The binder covered a surface made largely of loops, bordered by helices, on peptidase C15, a pyroglutamyl peptidase I-like protein from Agaricales. An exposed methionine, phenylalanine and proline lay at one end of this surface, a second nonpolar patch lay at the other, and charged side chains ran between and around them. The structures and outcomes described here were all predicted by computation, and none was measured.

Target sequence: MTAIKYRVLVTGYGPFRNYKENPSWLAVRRLHDSVIRTSASSSATPESIHISSLEVPVVYSAVLDIVPGLHAAPPVLPSSVPKDFPTPSQDGYNLIVHVGVAGPTELRVEIFGDKTGYNIPDHEGKYAGIVEEKEGEAPVRGFADERYGMFPERLQIRVPVDPLLEGCAQDGTILVTSTDAGHYLCDFILYCSLAESKMAGRNTPVLFIHCPPIGEPLSTEQVAEGIKSIVANVCGRLKPVSSKQ

Starting binder, a 93-residue minibinder: KKPTAKELMKLAQESFLELKKLMTKEEFKEFKKEMQKGIEELDEAIDKTYEKQGEFGYDPDDGKNKEYPKKFPKFLKWLEKTTKKVRKNAKKR

The predicted pose of the binder on its target:
Amino acid sequence: MTAIKYRVLVTGYGPFRNYKENPSWLAVRRLHDSVIRTSASSSATPESIHISSLEVPVVYSAVLDIVPGLHAAPPVLPSSVPKDFPTPSQDGYNLIVHVGVAGPTELRVEIFGDKTGYNIPDHEGKYAGIVEEKEGEAPVRGFADERYGMFPERLQIRVPVDPLLEGCAQDGTILVTSTDAGHYLCDFILYCSLAESKMAGRNTPVLFIHCPPIGEPLSTEQVAEGIKSIVANVCGRLKPVSSKQ
Amino acid sequence: KKPTAKELMKLAQESFLELKKLMTKEEFKEFKKEMQKGIEELDEAIDKTYEKQGEFGYDPDDGKNKEYPKKFPKFLKWLEKTTKKVRKNAKKR
């Protein structure tokens, strides 16, 4: 039996607009409770990775409610997860990957999450909180809770991108970068998760991956394989964190 | 002596919320900008360290690492000095 060295959480988004079944969740749920190996291109010794999958509503308050717990040690999962959901490690997740649908293109890794600029209502018709009132203009909306007040407008992923793109390409997965996550729920969860990683003090790597609609050009299976390649390449290059409590 | 990243973030959060209560709205707006800039500079310093090492998941709290971000002690000193100054001024009011 191979011991699990890395525990990874991958989130996909729930229903939204014309998607009764969101392409991101359709792909991500295929990974739930699976075990993969670190990529040979990123690790001399293969290590086992366990993946848990979680569906997140396309709702600002749901992101704010769920994400802090994902970064805890041990993680605090939303009450909606099944009772048989794989038990998280006492030390928390080693990597958290958020996945959401965008337009027709290859898989994209988003470099930045944005604090403000959220002017579109979520799937429940609710807006992000007001950060600043403006005379004669629409208010600035985003992360209004002072929990996030000390953080700057943009937060950047901490995963070095060029090695990731190269490693994924060796696995047959085309991954490109993006510097504008779109100022909607995909951007919102990325900012939230990056901020929570910093507050937790473990600096757990966080990624956001945009996937295309089904078959434009990638199938659900191809998206799932792409996410596995990303996870395998990141975990293969993780520097060990002290295991002392 | 060197604070862990967790300890530094905790101190920053506590100071941020306390100083919001003790400062005027205008003073806090400027403090908030300085805090945000400081956090951004810490992130840039950490990112540069990751780039040098070619590894993911750098632990800035490893006391044996010669690459401990120089910005951490500078940021801590600024935060402590600012907090003490604001507390003193609030007592005078």
């Amino acid at each position: 039996m191979t011991a699990i060295k890395y525990r990874v959480l991958v989130t996909g988004y729930g229903p939204f607009r014309n998607y009764k079944e969101n392409p991101s969740w359709l792909a991500v749920r295929r990974l739930h409770d699976s075990v993969i190996r670190t990529s040979a291109s990123s690790s001399a010794t293969p290590e086992s990775i366990h993946i848990s999958s979680l569906e997140v509503p396309v709702v600002y308050s749901a992101v704010l409610d769920i994400v802090p717990g994902l970064h805890a040690a041990p993680p605090v999962l939303p009450s909606s997860v099944p009772k048989d959901f794989p038990t998280p490690s006492q030390d928390g997740y080693n990597l958290i990957v958020h996945v959401g649908v965008a337009g027709p293109t290859e898989l994209r890794v988003e470099i930045f999450g944005d604090k403000t600029g959220y002017n579109i209502p979520d799937h429940e018709g609710k807006y992000a909180g007001i950060v600043e009132e403006k005379e004669g203009e629409a208010p600035v909306r985003g992360f209004a809770d002072e929990r996030y007040g000390m953080f700057p407008e943009r937060l950047q992923i901490r995963v070095p991108v060029d090695p990731l793109l190269e490693g994924c390409a060796q696995d047959g997965t085309i991954l490109v970068t993006s510097t504008d996550a779109g100022h909607y729920l995909c951007d919102f969860i990325l900012y939230c998760s990056l901020a929570e990683s910093k507050m937790a003090g473990r600096n757990t790597p966080v990624l956001f991956i945009h996937c295309p609609p089904i078959g434009e050009p990638l199938s659900t299976e191809q998206v799932a394989e792409g996410i596995k390649s990303i996870v395998a390449n990141v975990c293969g290059r993780l520097k060990p964190v002290s295991s002392k409590q | 002596k060197k604070p862990t990243a967790k300890e530094l973030m905790k101190l920053a959060q506590e100071s941020f919320l306390e100083l919001k209560k003790l400062m005027t709205k205008e003073e806090f707006k400027e403090f908030k900008k300085e805090m945000q800039k400081g956090i951004e500079e810490l992130d840039e310093a950490i990112d540069k360290t990751y780039e040098k090492q070619g590894e993911f998941g750098y632990d800035p709290d490893d006391g044996k690492n010669k690459e401990y971000p120089k910005k951490f002690p500078k940021f801590l000193k600024w935060l402590e000095k600012t907090t003490k100054k604001v507390r003193k001024n609030a007592k005078k009011r």

Binder helices 1 and 2 gathered around the target's Met150. Further along, helix 2 met the target's Arg158 and Lys198, and the following loop reached its Val234 and Lys239. Below, residues numbered above 100 always belong to the target, and the rest to the binder. Each round made one replacement in the template, the best design so far, and was compared with it.

## Round 1: K32P

K32P, in helix 2, ranked far lower than the template. The binder's Lys32 had only grazed the target's Gly149, and proline made no lasting contact. The binder shifted, however, so that Ala12 left Met150 and Lys20 lost its packing and salt bridge with Glu146. Proline lacks the backbone NH that a helix needs for hydrogen bonding, so it probably distorted helix 2.

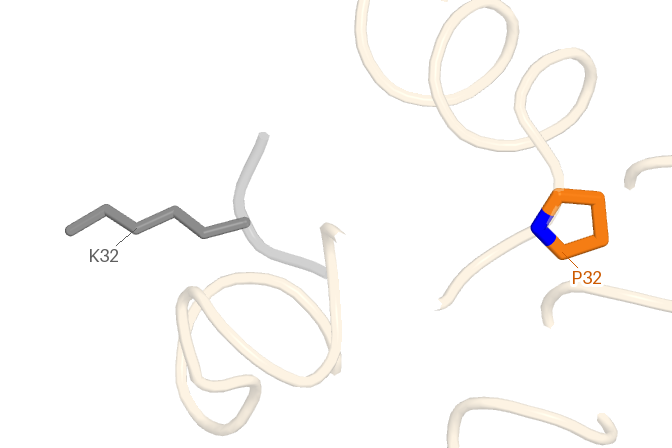
K32P, with the old binder laid onto the new pose, shows the old side chain in gray and the new in orange; target residues, blue in these close-ups, are too distant to appear. The close-ups each come from a single predicted structure, whose polar contacts are dashed; the description keeps to bonds found in a majority of the models.

## Round 2: F16N

With F16N, in helix 1, predicted binding was sharply reduced. The binder's Phe16 had rested against the target's Gly149 and Met150. Asparagine gave up both for a hydrogen bond to the backbone of Glu146, and Ala12 also lost Met150. In the binder's loop, Asp62 gained a salt bridge with Lys239 while Glu55 stopped packing there. The new polar contacts apparently could not make up for the loss of a broad nonpolar ring covering the methionine.

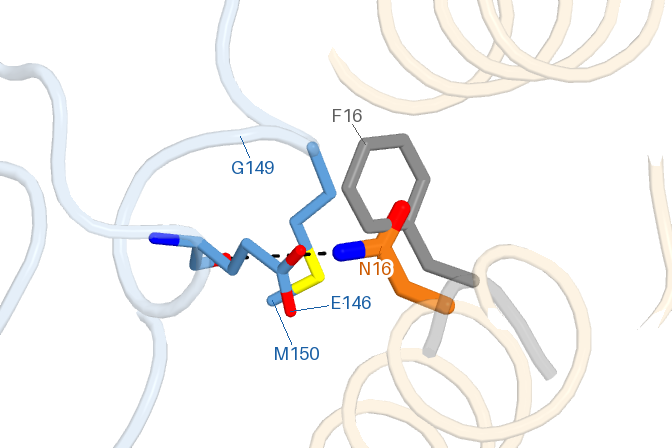
F16N with the target's Glu146, Gly149 and Met150.

## Round 3: A5G

A5G left predicted binding essentially unchanged. The methyl group of Ala5, in helix 1, had brushed the target's Gly201, and glycine held no contact. Elsewhere, Gln36 stopped packing on Met150, and Asp43 on Lys198. The methyl seemed to contribute little, and the template kept its alanine.

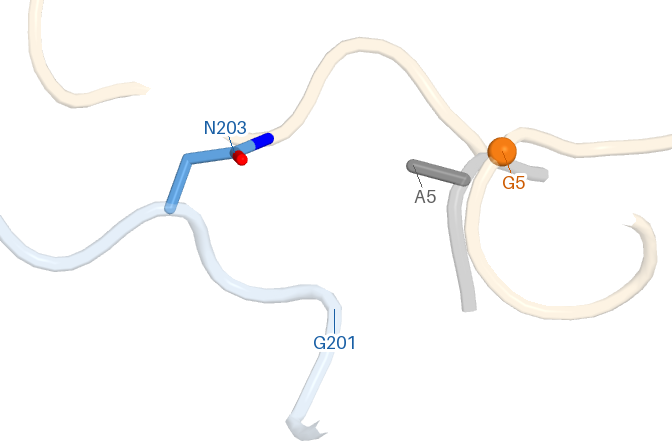
K5 aside from the target's Gly201 and Asn203 is not drawn in this close-up of A5G.

## Round 4: K20Q

K20Q, in helix 1, ranked about level with the template. Lys20 had lain against the target's Glu146 and formed a salt bridge with it, whereas the neutral glutamine made a hydrogen bond to Asp145. Water competes for exposed charges, which may explain why the ion pair was so easily exchanged.

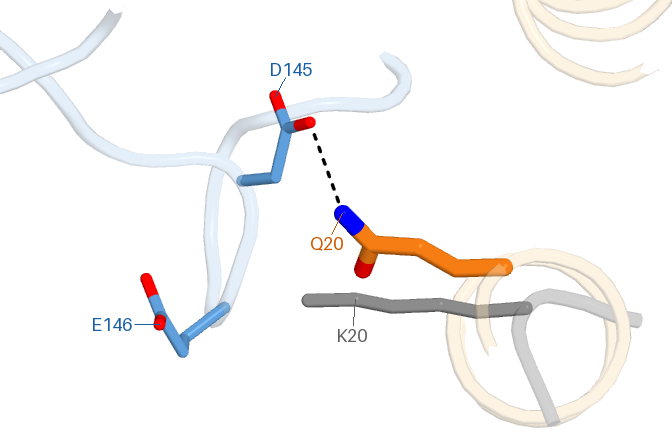
K20Q beside the target's Asp145 and Glu146.

## Round 5: F28M

Predicted binding was reduced by F28M, in helix 2. Neither phenylalanine nor methionine kept a contact with the target. The binder's Phe56 even gained packing on Pro205, and Asp59 on Val241, so the contacts did not explain the drop. The ring may have supported the binder's own fold in a way that a flexible side chain could not.

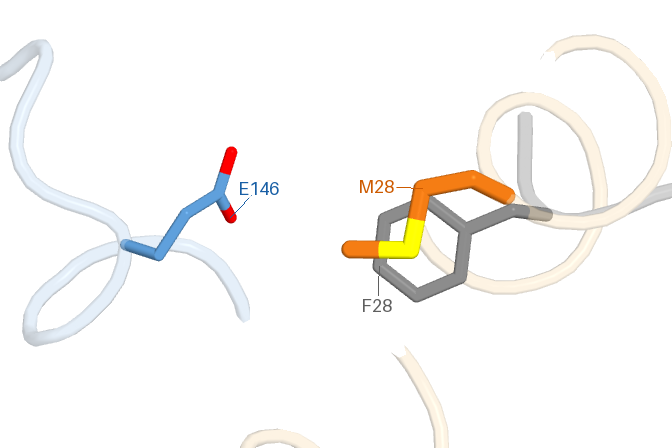
F28M, with the target's Glu146 drawn.

## Round 6: F28R

F28R ranked much lower than the template. Arginine, like the phenylalanine, had no stable target contact. Two turns along the helix, though, the binder's Gln36 lost its hydrogen bonds to the backbone of Gly149 and Phe151, and its packing on Met150. If Phe28 did brace the helices, a charged replacement would be expected to disturb them more than methionine had, which fit both results.

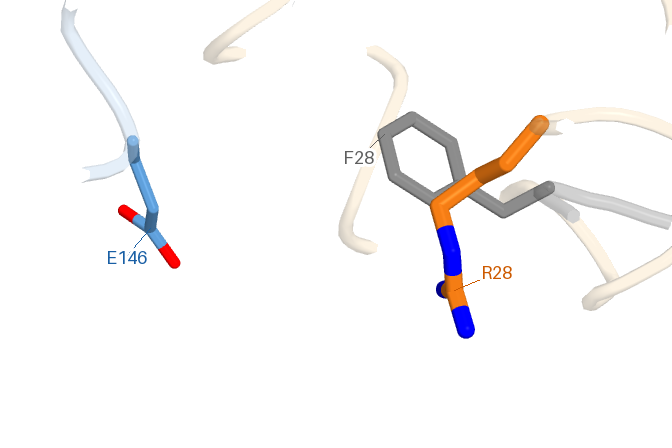
F28R, with the target's Glu146 drawn.

## Round 7: F56Y

F56Y, in the binder's loop, made no appreciable difference to predicted binding. Phe56 had packed against the target's Val159, Pro160, Val234 and Arg237, with backbone-to-backbone hydrogen bonds to Arg237 and Lys239. Tyrosine kept all of these, reached Leu238 and hydrogen-bonded to the backbone of Pro160 and Leu164, while Asp43 stopped packing on Lys198. The hydroxyl's new bonds may only have repaid the cost of taking it out of water.

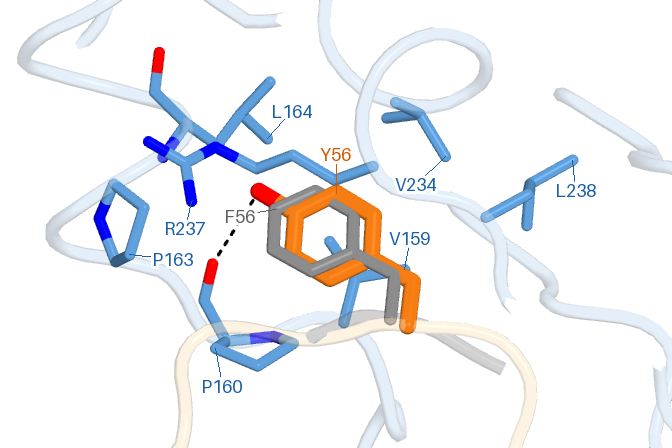
F56Y among the target's Val159, Pro160, Leu164, Val234, Arg237 and Leu238.

## Round 8: K20L

After K20L, the design ranked much as before. Leucine still packed on the target's Glu146 but could not form lysine's salt bridge. Asp43 lost its packing on Lys198, and Phe56 its backbone bond to Arg237. Together with the glutamine result, this suggested that binder position 20 did not need a positive charge.

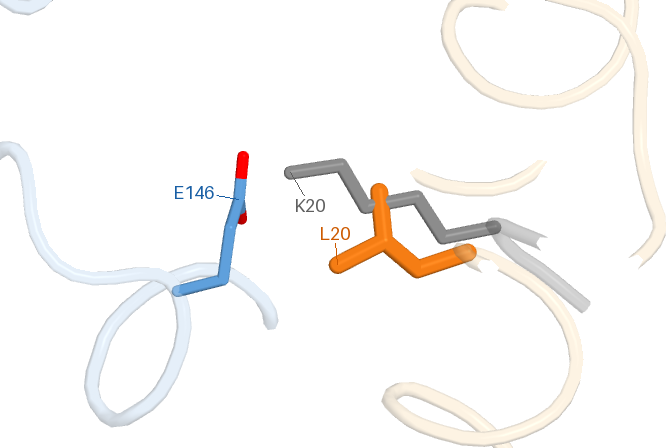
K20L next to the target's Glu146.

## Round 9: E40R

E40R reversed a charge on helix 2, and predicted binding stayed about the same. Glu40 had packed on the target's Pro152, which arginine only skimmed. A proline ring offers no charged partner, so there was probably little reason for either sign to be favored.

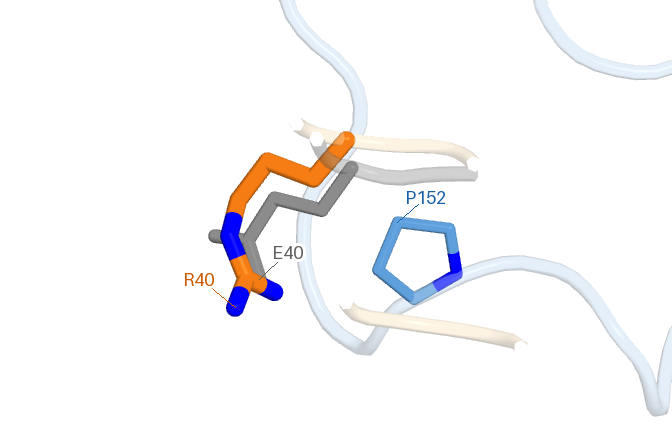
E40R near the target's Pro152.

## Round 10: P60V

The loop replacement P60V ranked alongside the template. Pro60 had made glancing contact with the target's Asn203, and valine made none that lasted, although neighboring Asp59 picked up packing on Val241. The loop did not appear to depend on proline's rigidity here.

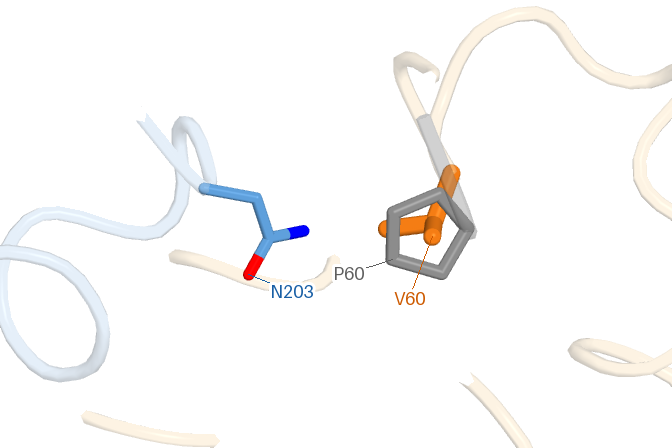
P60V with the target's Asn203.

## Round 11: F56M

Predicted binding held steady with F56M. Methionine preserved the phenylalanine's packing partners and backbone bonds, and also touched the target's Leu238. In helix 1, Ala12 left Met150, while Lys20 stopped packing on Glu146 and gained a salt bridge with Asp145. A flexible nonpolar chain seemed to suit this patch as well as an aromatic ring.

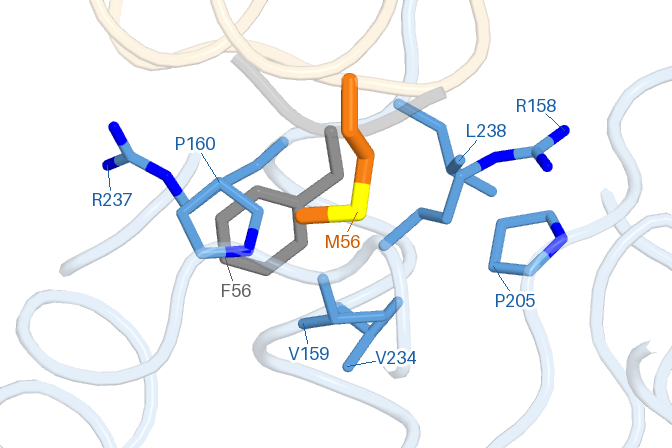
F56M among the target's Val159, Pro160, Val234, Arg237 and Leu238.

## Round 12: D47S

D47S, in helix 2, ranked neither higher nor lower to any real extent. Asp47 had formed a salt bridge with the target's Arg158, whereas the short, neutral serine came only lightly against Ile157 and Arg158. The binder's Asp43 also paired with that arginine, which may have made a second acid dispensable.

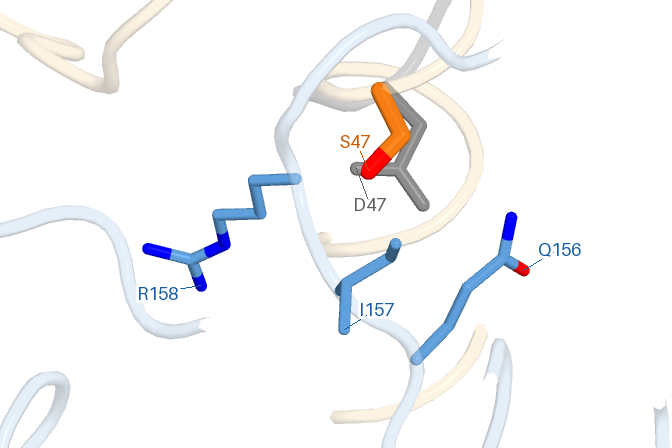
D47S with the target's Gln156, Ile157 and Arg158.

## Round 13: F56P

F56P left predicted binding about where it was. Proline retained none of the phenylalanine's packing or backbone bonds. At the other end of the interface, the binder's Phe16 and Lys20 gained contacts with the target's Asp145, including a salt bridge from Lys20, which stopped packing on Glu146. Those gains may have compensated. More simply, all the variants at position 56 suggested that its extensive contacts counted for less than their appearance implied.

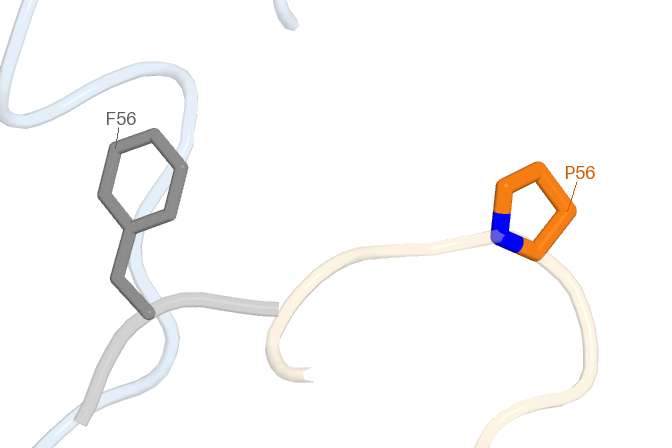
F56P, with the old binder laid onto the new pose and no target residue near enough to draw.

## Round 14: Y58G

With Y58G, in the loop, predicted binding was improved, and this design became the template. Tyr58 had scarcely reached the target's Asn203, but glycine hydrogen-bonded to it through the backbone. Phe56 gained packing on Pro205, and the backbone of Asp43 bonded to Arg158. Gln36 moved a backbone-directed hydrogen bond from Gly149 to Met150 but stopped packing on the methionine, and Lys20 stopped packing on Glu146. Glycine can adopt backbone angles that are difficult for other residues, and it probably let the loop settle closer to the target.

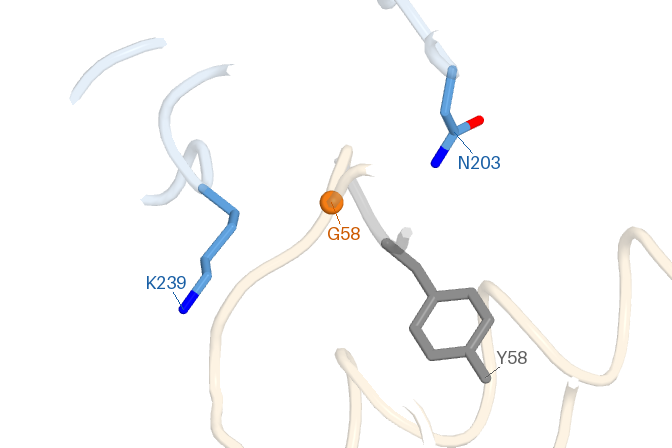
Y58G with the target's Asn203 and Lys239.

## Round 15: Q53N

Q53N, late in helix 2, left the ranking effectively unchanged. Neither glutamine nor the shorter asparagine held a contact with the target. The binder's Lys64 was no longer close to the like-charged Lys239, but any relief from repulsion did not show in the outcome. The template kept Gln53.

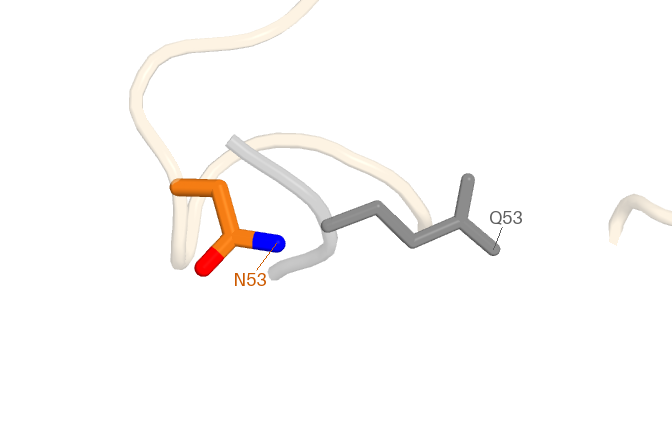
Q53N, with the old binder laid onto the new pose and no target residue in drawing range.

## Round 16: P73A

P73A, in helix 3, ranked higher and was carried forward together with Y58G. Neither proline nor alanine held a target contact, yet the interface adjusted. Gln36 returned its hydrogen bond from the backbone of Met150 to that of Gly149 and packed on Phe151, and Ile39 gained Met150. Asp43 stopped packing on Arg158, and Tyr50 on Lys239. Alanine favors helices, so a more regular helix 3 may have supported the binding helices better.

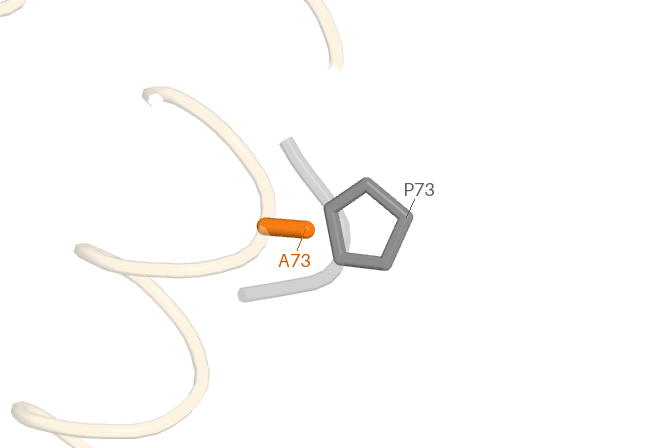
P73A, with no target residue close enough to be drawn.

## Round 17: K32R

K32R produced no clear change in predicted binding and was not kept. In this template, Lys32 lay near the target's like-charged Lys115. Arginine remained near it and added a salt bridge with Asp145, while Gln53 lost a hydrogen bond to Lys239 that the template had made. Since arginine suits a helix, its tolerance supported the inference that proline had done its harm here through the backbone.

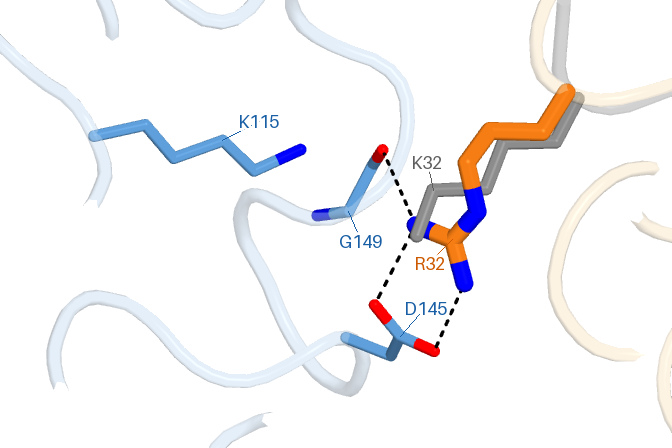
K32R with the target's Lys115, Asp145 and Gly149.

## The resulting design

The best design was Y58G+P73A. It ranked far higher than the starting binder, and its interface was predicted with confidence.

Final sequence: KKPTAKELMKLAQESFLELKKLMTKEEFKEFKKEMQKGIEELDEAIDKTYEKQGEFGGDPDDGKNKEYPKKFAKFLKWLEKTTKKVRKNAKKR

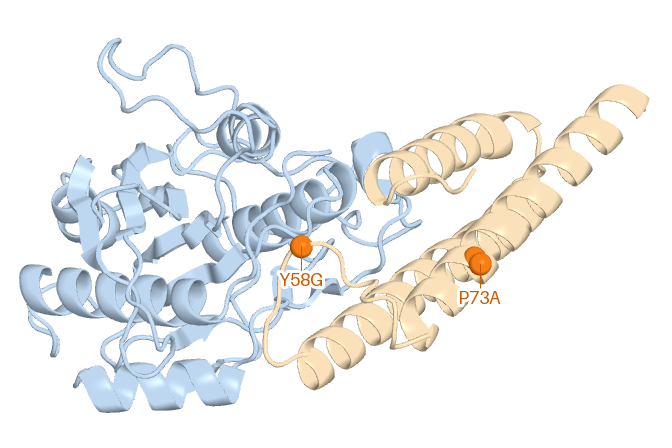
The final complex, with the target pale blue, the binder pale orange and the positions changed from the start as orange spheres.

The predictions favored nonpolar cover over the target's Gly149, Met150 and Phe151. Binder position 16 did far better with phenylalanine than with a small polar side chain. Ala12, Met35 and Ile39 completed that cover, Gln13 and Gln36 bonded to the target's backbone, and Asp43 paired with Arg158 and Lys198, although none of these was tested by replacement.

In the binder's loop, the predictions favored glycine at 58, with its backbone against the target's Asn203. Position 56 accepted very different side chains, as did position 20, and the original charges at 40 and 47 were dispensable. Extra salt bridges or hydrogen bonds did not by themselves improve predicted binding.

Behind the interface, the predictions favored phenylalanine at binder position 28 and alanine at 73. The choices to avoid were proline at helical positions 32 and 73, methionine or especially arginine at 28, and asparagine in place of the ring at 16.